# A nanobody on the acidic strands of a DUF2283 domain protein

The residue that sets the character of this site is a glutamate on a target β-strand, with an aspartate on a nearby strand and hydrophobic side chains around them. In the starting nanobody, three binder side chains converge on that glutamate.

The target is a DUF2283 domain-containing protein.

Target sequence: MKVIYDSETDTLTVVFTDTPVAESDEDKPGVILDYDAAGNLVSLEILDASRRVGLPHGIEYQVIPSGVSL

Starting nanobody: QVKLEESGGGLVQAGGSLRLSCAASGRTEDIRTMGWFRQTPGKERELVAAIYLLGGHTHYADSVKGRFTISRDNAKSTVYLQMNSLKPEDTAVYYCAARLYFTGLKYWGPGTQVTVSS

The predicted pose of the binder on its target:
């Protein structure tokens, strides 16, 4: 999974996989979702990202294992 | 590699129209988005319009909505910006841009000057 912020264009991109894109939809203005032929989400892009989401100072990734209490 | 070439800039009187073109060449099959940014001296580049090549979705800056139209010719990987009802405030260098799928790589054209006189 890649998270890419381009400060020159103020664009946030998240790439989940590199499977070929078959369909793109704009869910909200400036929020684009890309799907493969099977309907799996491949990537997303957010335009004007600094106005829509907080600029990342860090990314927290957490996997909660099955059967383990936190 | 992707190479972008703009054309159609120039001098126009307020209320007039111009049409910008941007031709993409090279590995154009990986292009997700093409669009136009503009820059005035002392300011950062700002998004003007973007088009998503799969599905044809468009996005516009508020300042140009209803006056500018982005379109494409998929046979040549060419994108157009029709600029109507031009104002002196639209004076800027206009840059074509292309963004690829997956890598976040982008390419810029050399820019074309648009000057709107009052």
């Amino acid at each position: 999974m890649k998270v890419i912020y381009d400060s020159e264009t103020d664009t946030l991109t998240v790439v989940f996989t590199d499977t070929p894109v078959a369909e793109s939809d704009e869910d909200k203005p400036g929020v684009i979702l890309d799907y493969d032929a099977a309907g799996n989400l491949v990537s997303l892009e957010i335009l004007d990202a600094s106005r829509r989401v907080g600029l990342p100072h860090g990314i927290e990734y957490q996997v909660i294992p099955s059967g383990v209490s936190l | 590699q992707v190479k972008l070439e703009e054309s159609g800039g120039g001098l126009v009187q307020a209320g007039g129209s111009l049409r910008l073109s941007c031709a993409a060449s090279g590995r154009t099959e990986d292009i997700r988005t093409m669009g136009w940014f503009r820059q005035t001296p002392g300011k950062e580049r700002e998004l003007v319009a973007a088009i998503y090549l799969l599905g044809g979705h468009t996005h516009y800056a508020d300042s140009v909505k209803g006056r500018f139209t982005i379109s494409r010719d998929n046979a040549k990987s060419t994108v157009y910006l029709q600029m109507n009802s031009l104002k002196p405030e639209d004076t800027a260098v206009y840059y074509c841009a292309a963004r690829l799928y997956f890598t976040g790589l982008k390419y810029w054209g050399p820019g074309t000057q648009v000057t709107v006189s009052s």

Residues are numbered sequentially along each chain, not by an antibody scheme. All structures and binding effects here were computed, not measured, and whether any candidate truly binds is unknown.

The glutamate is E45 of the target, and its acidic neighbor is D34. In the starting model, binder R32 (CDR1) formed salt bridges with both, binder Y52 (CDR2) hydrogen-bonded to E45, and binder R99 (CDR3) bridged E45 and target D6. Around this core, binder L54 and F102 lay against a hydrophobic patch that includes target V21. Binder framework residues R45 and K106 paired with target E8. This was the first baseline.

## T to S at position 33

This replacement in CDR1 removed one methyl group. Predicted binding was essentially unchanged, and the baseline stayed as it was. T33 had only grazed target E45, and S33 did the same. The two side chains are both small and carry a hydroxyl, which probably explains the tie.

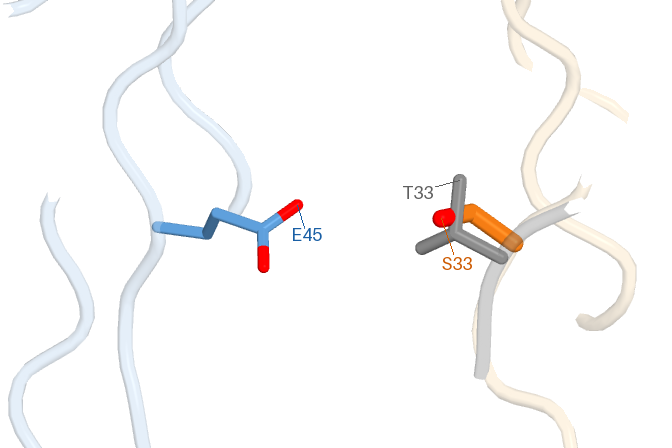
Close-up of T to S at position 33, with the old side chain in gray, the new one in orange and target residue E45 in blue. Each close-up shows one of several predicted models, with close polar atoms joined by dashes; the description keeps to bonds found in a majority of the models.

## F to I at position 102

Here a CDR3 aromatic gave way to a branched aliphatic. The replacement was computed to be unfavorable and was dropped. F102 had rested on target D18, V21 and V42. The candidate's complex was not modelled with confidence, so its new contacts cannot be read. Isoleucine is hydrophobic too, so the loss may reflect the missing aromatic ring.

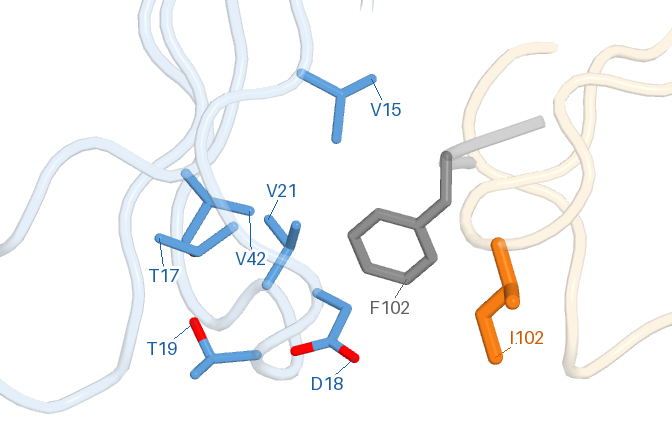
Close-up of F to I at position 102, with target residues V15, T17, D18, T19, V21 and V42.

## L to P at position 54

This CDR2 replacement exchanged a flexible nonpolar side chain for a rigid one. Predicted binding was about the same, and the baseline was kept. L54 had covered target V21, A22 and E23; P54 still covered V21 and A22. Keeping a nonpolar surface there is a plausible reason that little changed, although F102 lost its contact with V21.

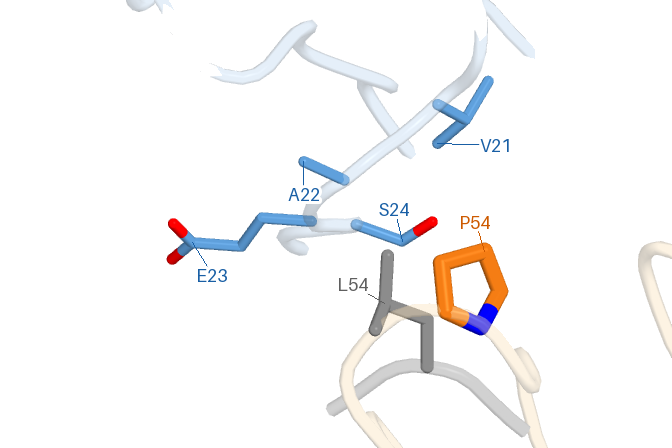
Close-up of L to P at position 54, with target residues V21, A22, E23 and S24.

## R to Q at position 99

In CDR3, a charged side chain became a neutral polar one. Predicted binding was reduced, so the candidate was set aside. R99 had made salt bridges with target D6 and E45, a hydrogen bond to T9 and contact with T11. No reliable model of the new interface emerged, but glutamine cannot form a salt bridge, and that likely contributed.

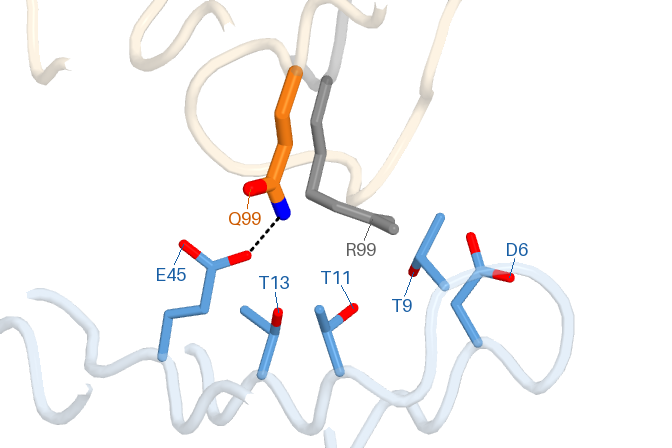
Close-up of R to Q at position 99, with target residues D6, T9, T11, T13 and E45.

## R to Y at position 32

This CDR1 replacement traded positive charge for an aromatic ring. It was computed to be unfavorable, and the baseline held. R32 had bridged target D34 and E45 while lying against I32. The model gave no trustworthy placement for Y32. Tyrosine can offer a hydrogen bond but no positive charge to balance two acids, a likely cause of the loss.

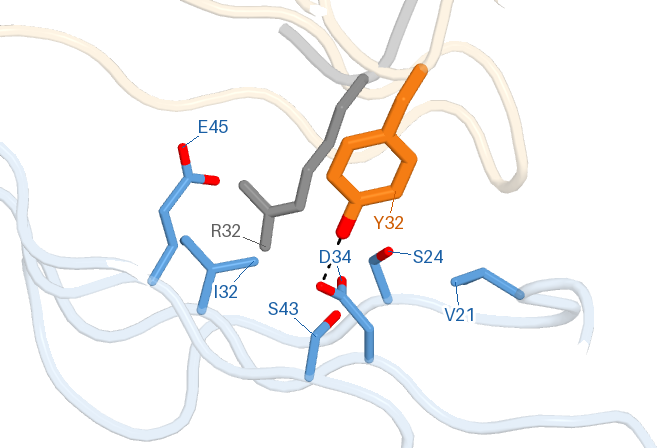
Close-up of R to Y at position 32, with target residues V21, S24, I32, D34, S43 and E45.

## Y to L at position 101

An aromatic CDR3 residue was replaced by an aliphatic one. Predicted binding fell, and the change was not carried forward. Y101 had sat against target V21. The new interface could not be placed with confidence, so the contacts offer no direct explanation; loss of the aromatic ring is one possibility.

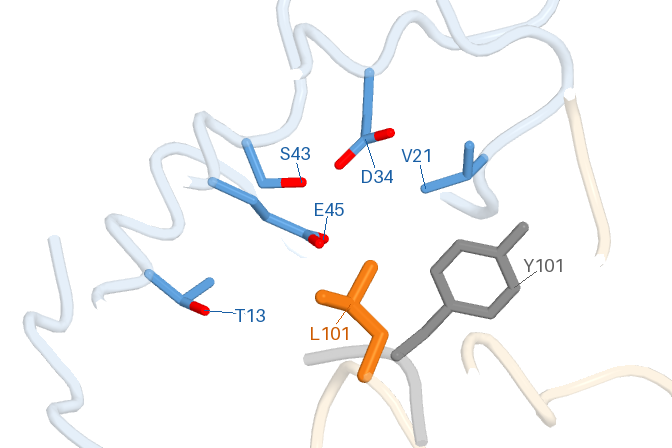
Close-up of Y to L at position 101, with target residues T13, V21, D34, S43 and E45.

## R to S at position 32

The same CDR1 arginine was now cut back to a small polar side chain. Again the replacement was computed to be unfavorable, and the baseline remained. The salt bridges at stake were those with target D34 and E45. S32 had no dependable modelled position, but serine is both uncharged and short, so it could not be expected to replace them.

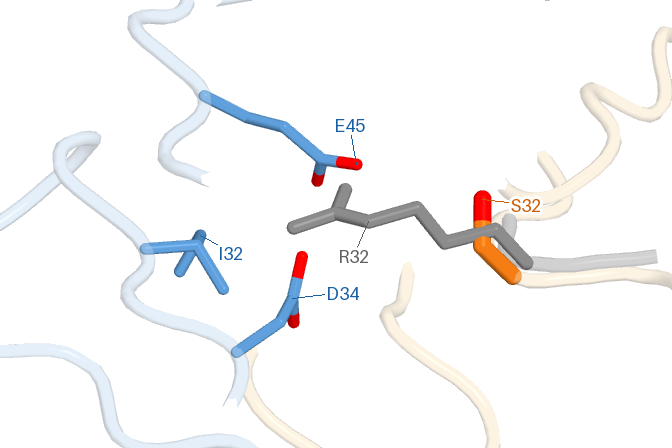
Close-up of R to S at position 32, with target residues I32, D34 and E45.

## Y to R at position 52

This CDR2 replacement put a positive charge where a tyrosine had been. Predicted binding was improved, and the candidate became the new baseline. Y52 had touched target I32, E45 and L47 and hydrogen-bonded to E45. R52 kept the I32 contact and formed salt bridges with D34 and E45. Binder R32 gave up its bridge to D34 and gained a hydrogen bond to T13. A second arginine probably suits this paired acidic site.

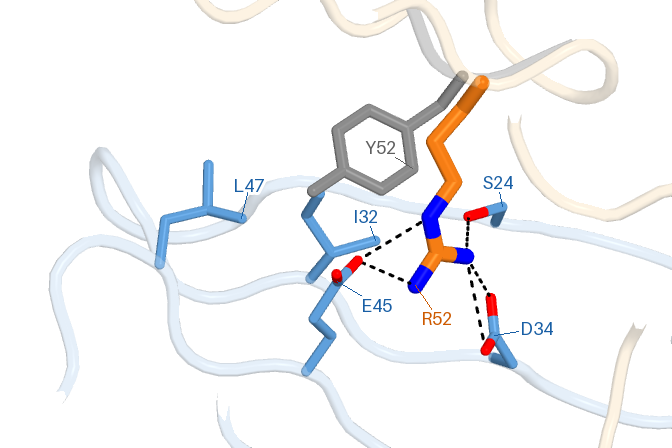
Close-up of Y to R at position 52, with target residues S24, I32, D34, E45 and L47.

## F to G at position 102

On the R52 baseline, the CDR3 phenylalanine lost its side chain altogether. Predicted binding was reduced, and the baseline stood. The backbone hydrogen bond from position 102 to target K2 survived, but the side-chain contacts with V15, D18, V21 and V42 disappeared. That lost hydrophobic surface likely outweighed a salt bridge gained between binder R99 and target E45.

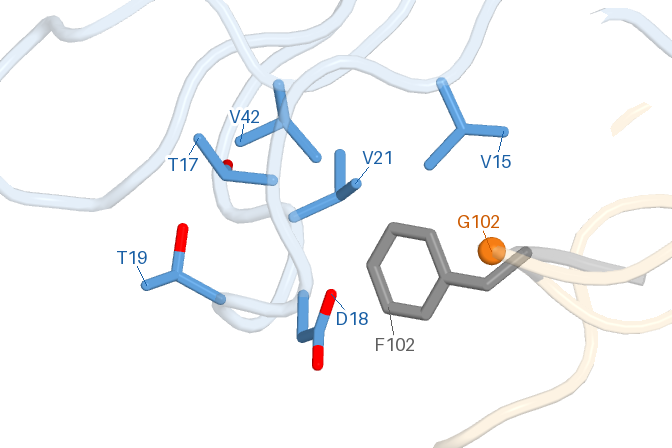
Close-up of F to G at position 102, with target residues V15, T17, D18, T19, V21 and V42.

## R to N at position 52 with L to E at position 54

Two CDR2 replacements were made together, one removing a positive charge and the other adding a negative one. The pair was computed to be strongly unfavorable and was rejected. R52 had bridged target D34 and E45; L54 had lain along V21, A22, E23 and S24. Neither new side chain was placed reliably. Both changes make the binder less positive opposite an acidic surface, but their separate shares cannot be told from this pair.

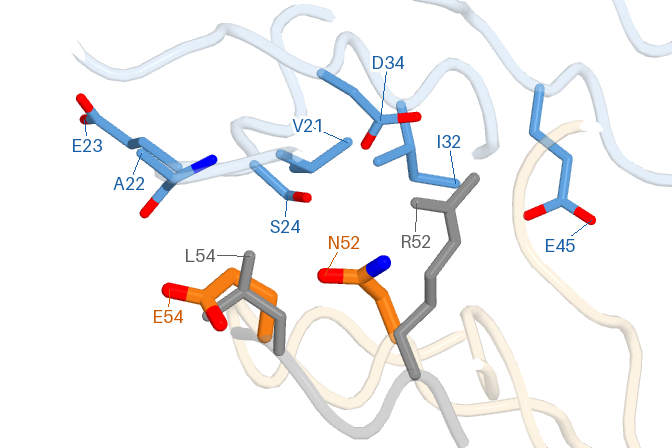
Close-up of R to N at position 52 and L to E at position 54, with target residues V21, A22, E23, S24, I32, D34 and E45.

## H to V at position 57 with H to Q at position 59

Two CDR2 histidines were replaced, one by a nonpolar residue and one by a neutral polar residue. Predicted binding improved, and the pair was carried forward. H57 had hydrogen-bonded to the backbone of target S24 and touched S24, D25, E26 and I32; V57 kept only E26 and I32. H59 had rested on target L47, whereas Q59 hydrogen-bonded to the backbone of T9. That new bond may have helped, but the pair does not show which replacement mattered.

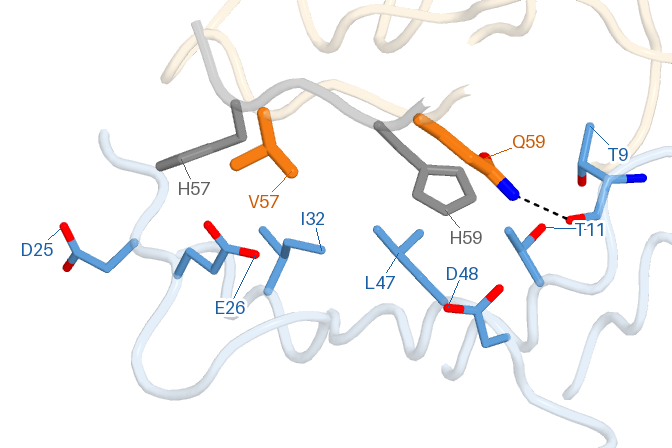
Close-up of H to V at position 57 and H to Q at position 59, with target residues T9, T11, D25, E26, I32, L47 and D48.

## Y to L at position 101, on the newer baseline

The earlier CDR3 replacement was repeated in the changed background. This time the predicted loss was large, and the baseline was kept. Y101 had lain against target V21; L101 made only marginal contact with V15, V21, V42 and S43. Binder F102 also lost V21, and R32 lost its hydrogen bond to T13. Leucine seems a poor stand-in for the aromatic ring here.

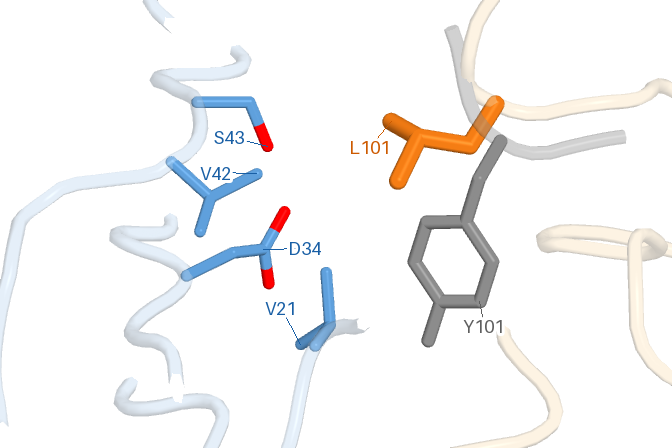
Close-up of Y to L at position 101, with target residues V21, D34, V42 and S43.

## R to A at position 99 with Y to I at position 101

Two neighboring CDR3 regions of contact changed at once, both to aliphatic side chains. The candidate was computed to be unfavorable and was discarded. R99 had bridged target D6 and hydrogen-bonded to T13, while A99 held no steady contact. I101 still touched V21, as Y101 had. The lost charge at 99 is a reasonable suspect, but the two effects were not separated.

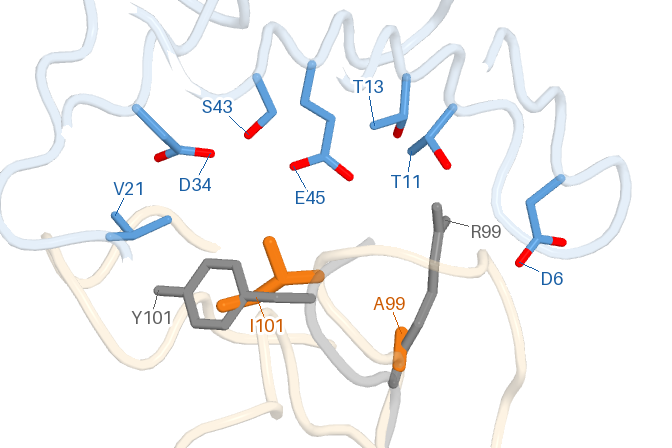
Close-up of R to A at position 99 and Y to I at position 101, with target residues D6, T11, T13, V21, D34, S43 and E45.

## L to Y at position 54

This CDR2 replacement introduced a larger, aromatic side chain. Predicted binding was reduced, and L54 was retained. L54 had rested on target E23 and S24; Y54 shifted to V21 and A22. Binder R52 lost a hydrogen bond to S24 and its contact with E45, while R32 and R99 gained salt bridges with D34 and E45 respectively. With gains and losses mixed, the contacts do not clearly explain the result.

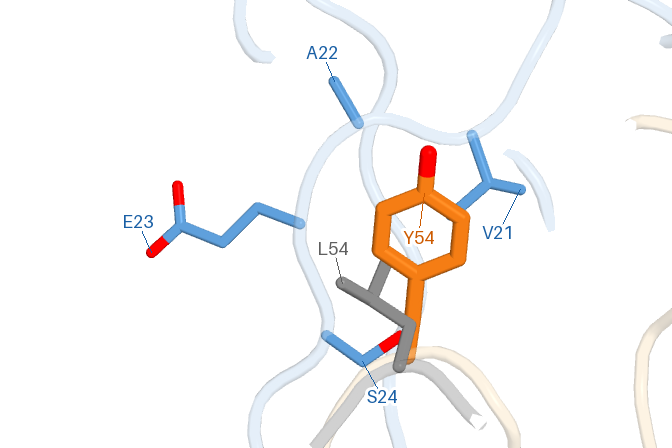
Close-up of L to Y at position 54, with target residues V21, A22, E23 and S24.

## G to V at position 55

A CDR2 glycine received a small, branched nonpolar side chain. The replacement was computed to be favorable and set a new baseline. G55 had made no steady contact with the target; V55 lay against S24 and D25. Binder R52 lost its hydrogen bond to S24, but the added contact surface probably more than compensated.

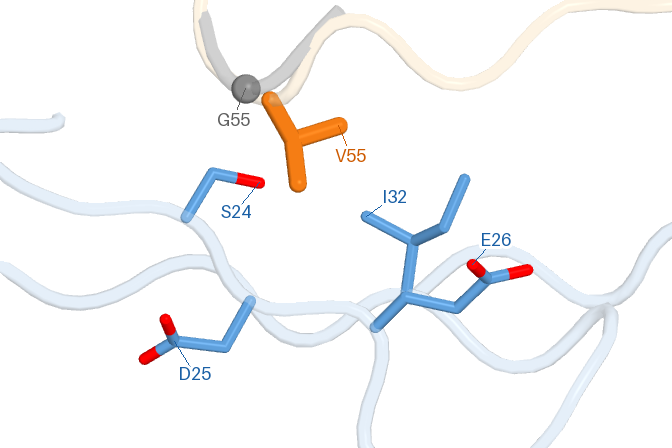
Close-up of G to V at position 55, with target residues S24, D25, E26 and I32.

## R to I at position 32

The CDR1 arginine was tested once more, this time as a bulky aliphatic. Predicted binding was reduced, and the baseline stayed. R32 had bridged target D34 and E45 and hydrogen-bonded to S43; I32 of the binder held no steady contact. Binder R99 picked up a salt bridge with E45, which evidently did not make up the predicted deficit. A nonpolar side chain cannot answer the charge of two acids.

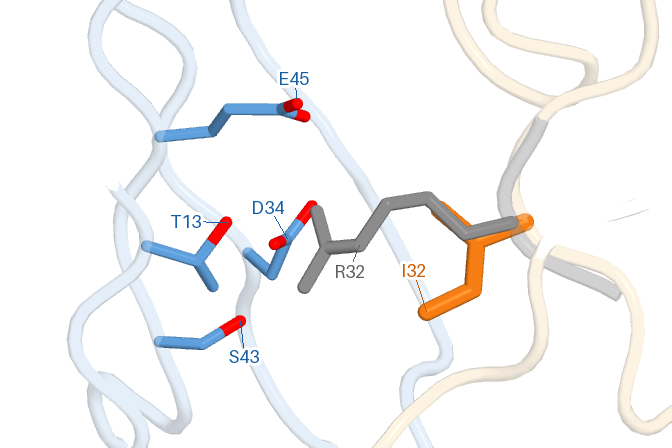
Close-up of R to I at position 32, with target residues T13, D34, S43 and E45.

## R to I at position 99 with F to G at position 102

Two CDR3 side chains were changed together, one losing its charge and the other its ring. Predicted binding was about the same, and the baseline was not replaced. R99 now had only a hydrogen bond to target T13, with no salt bridge to lose, and I99 merely brushed T9. G102 kept the backbone hydrogen bond to K2 but lost contacts with V15, D18, T19 and V21. Why that loss cost so little here is not clear from the contacts.

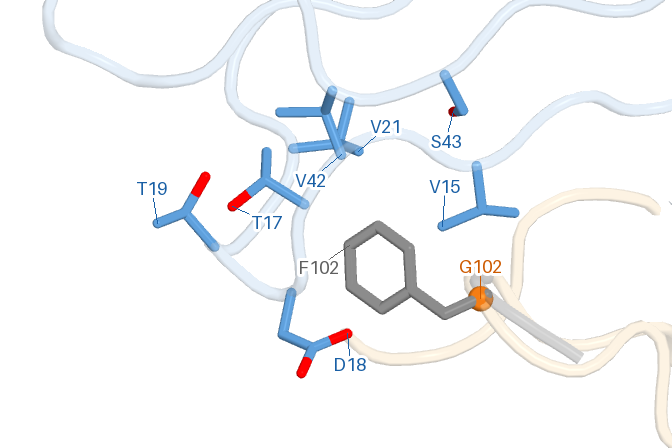
Close-up of F to G at position 102, with target residues V15, T17, D18, T19, V21, V42 and S43.

## R to N at position 52

This CDR2 replacement was now made alone, swapping positive charge for a shorter neutral amide. It was computed to be unfavorable, and R52 stayed. R52 had bridged target E45 and touched I32; N52 kept only the I32 contact. Binder R32 also lost its bridge to E45, although R99 gained one. The missing charge is the likeliest reason for the decline.

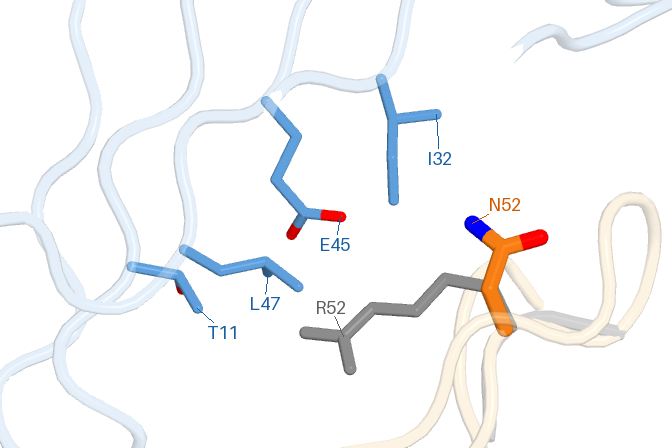
Close-up of R to N at position 52, with target residues T11, I32, E45 and L47.

## The best design

The overall best was the candidate that added V55. It differs from the start by Y to R at position 52, G to V at 55, H to V at 57 and H to Q at 59. Its predicted binding was far better than the starting design's, and its interface was modelled with confidence.

Best design: QVKLEESGGGLVQAGGSLRLSCAASGRTEDIRTMGWFRQTPGKERELVAAIRLLVGVTQYADSVKGRFTISRDNAKSTVYLQMNSLKPEDTAVYYCAARLYFTGLKYWGPGTQVTVSS

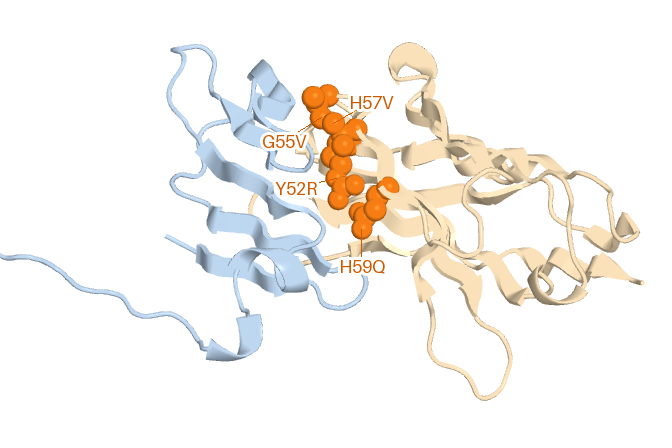
The whole final complex, with the target in pale blue, the binder in pale orange and the side chains that differ from the start as orange spheres.

## What this target wants from a binder

The predictions favor positive charge opposite target D34 and E45. Binder position 32 is the clearest case: tyrosine, serine and isoleucine all fell short of arginine. At position 52, arginine outperformed both tyrosine and asparagine.

Position 99 is less settled. Losing arginine was unfavorable when it held salt bridges, though in one case another residue changed too; once it held none, isoleucine paired with G102 was neutral.

Around target V21, the predictions favor aromatic side chains. Tyrosine at 101 beat leucine twice, and isoleucine failed there alongside A99. Phenylalanine at 102 beat isoleucine and glycine singly, but the neutral I99 and G102 pair leaves its value dependent on context.

Along target residues 21 to 26, CDR2 favors modest nonpolar groups. Leucine and proline were equivalent at 54, while tyrosine was worse. Valine at 55 helped. Valine at 57 and glutamine at 59 helped as a pair, with the credit unresolved. Position 33 tolerated serine.

Binder R45 and K106, which pair with target acids, were never varied, so their importance is untested. The main things to avoid are neutral replacements at 32 and 52 and aliphatic ones at 101. Adding negative charge near these acids also looks risky, though glutamate at 54 was tried only together with the loss of R52.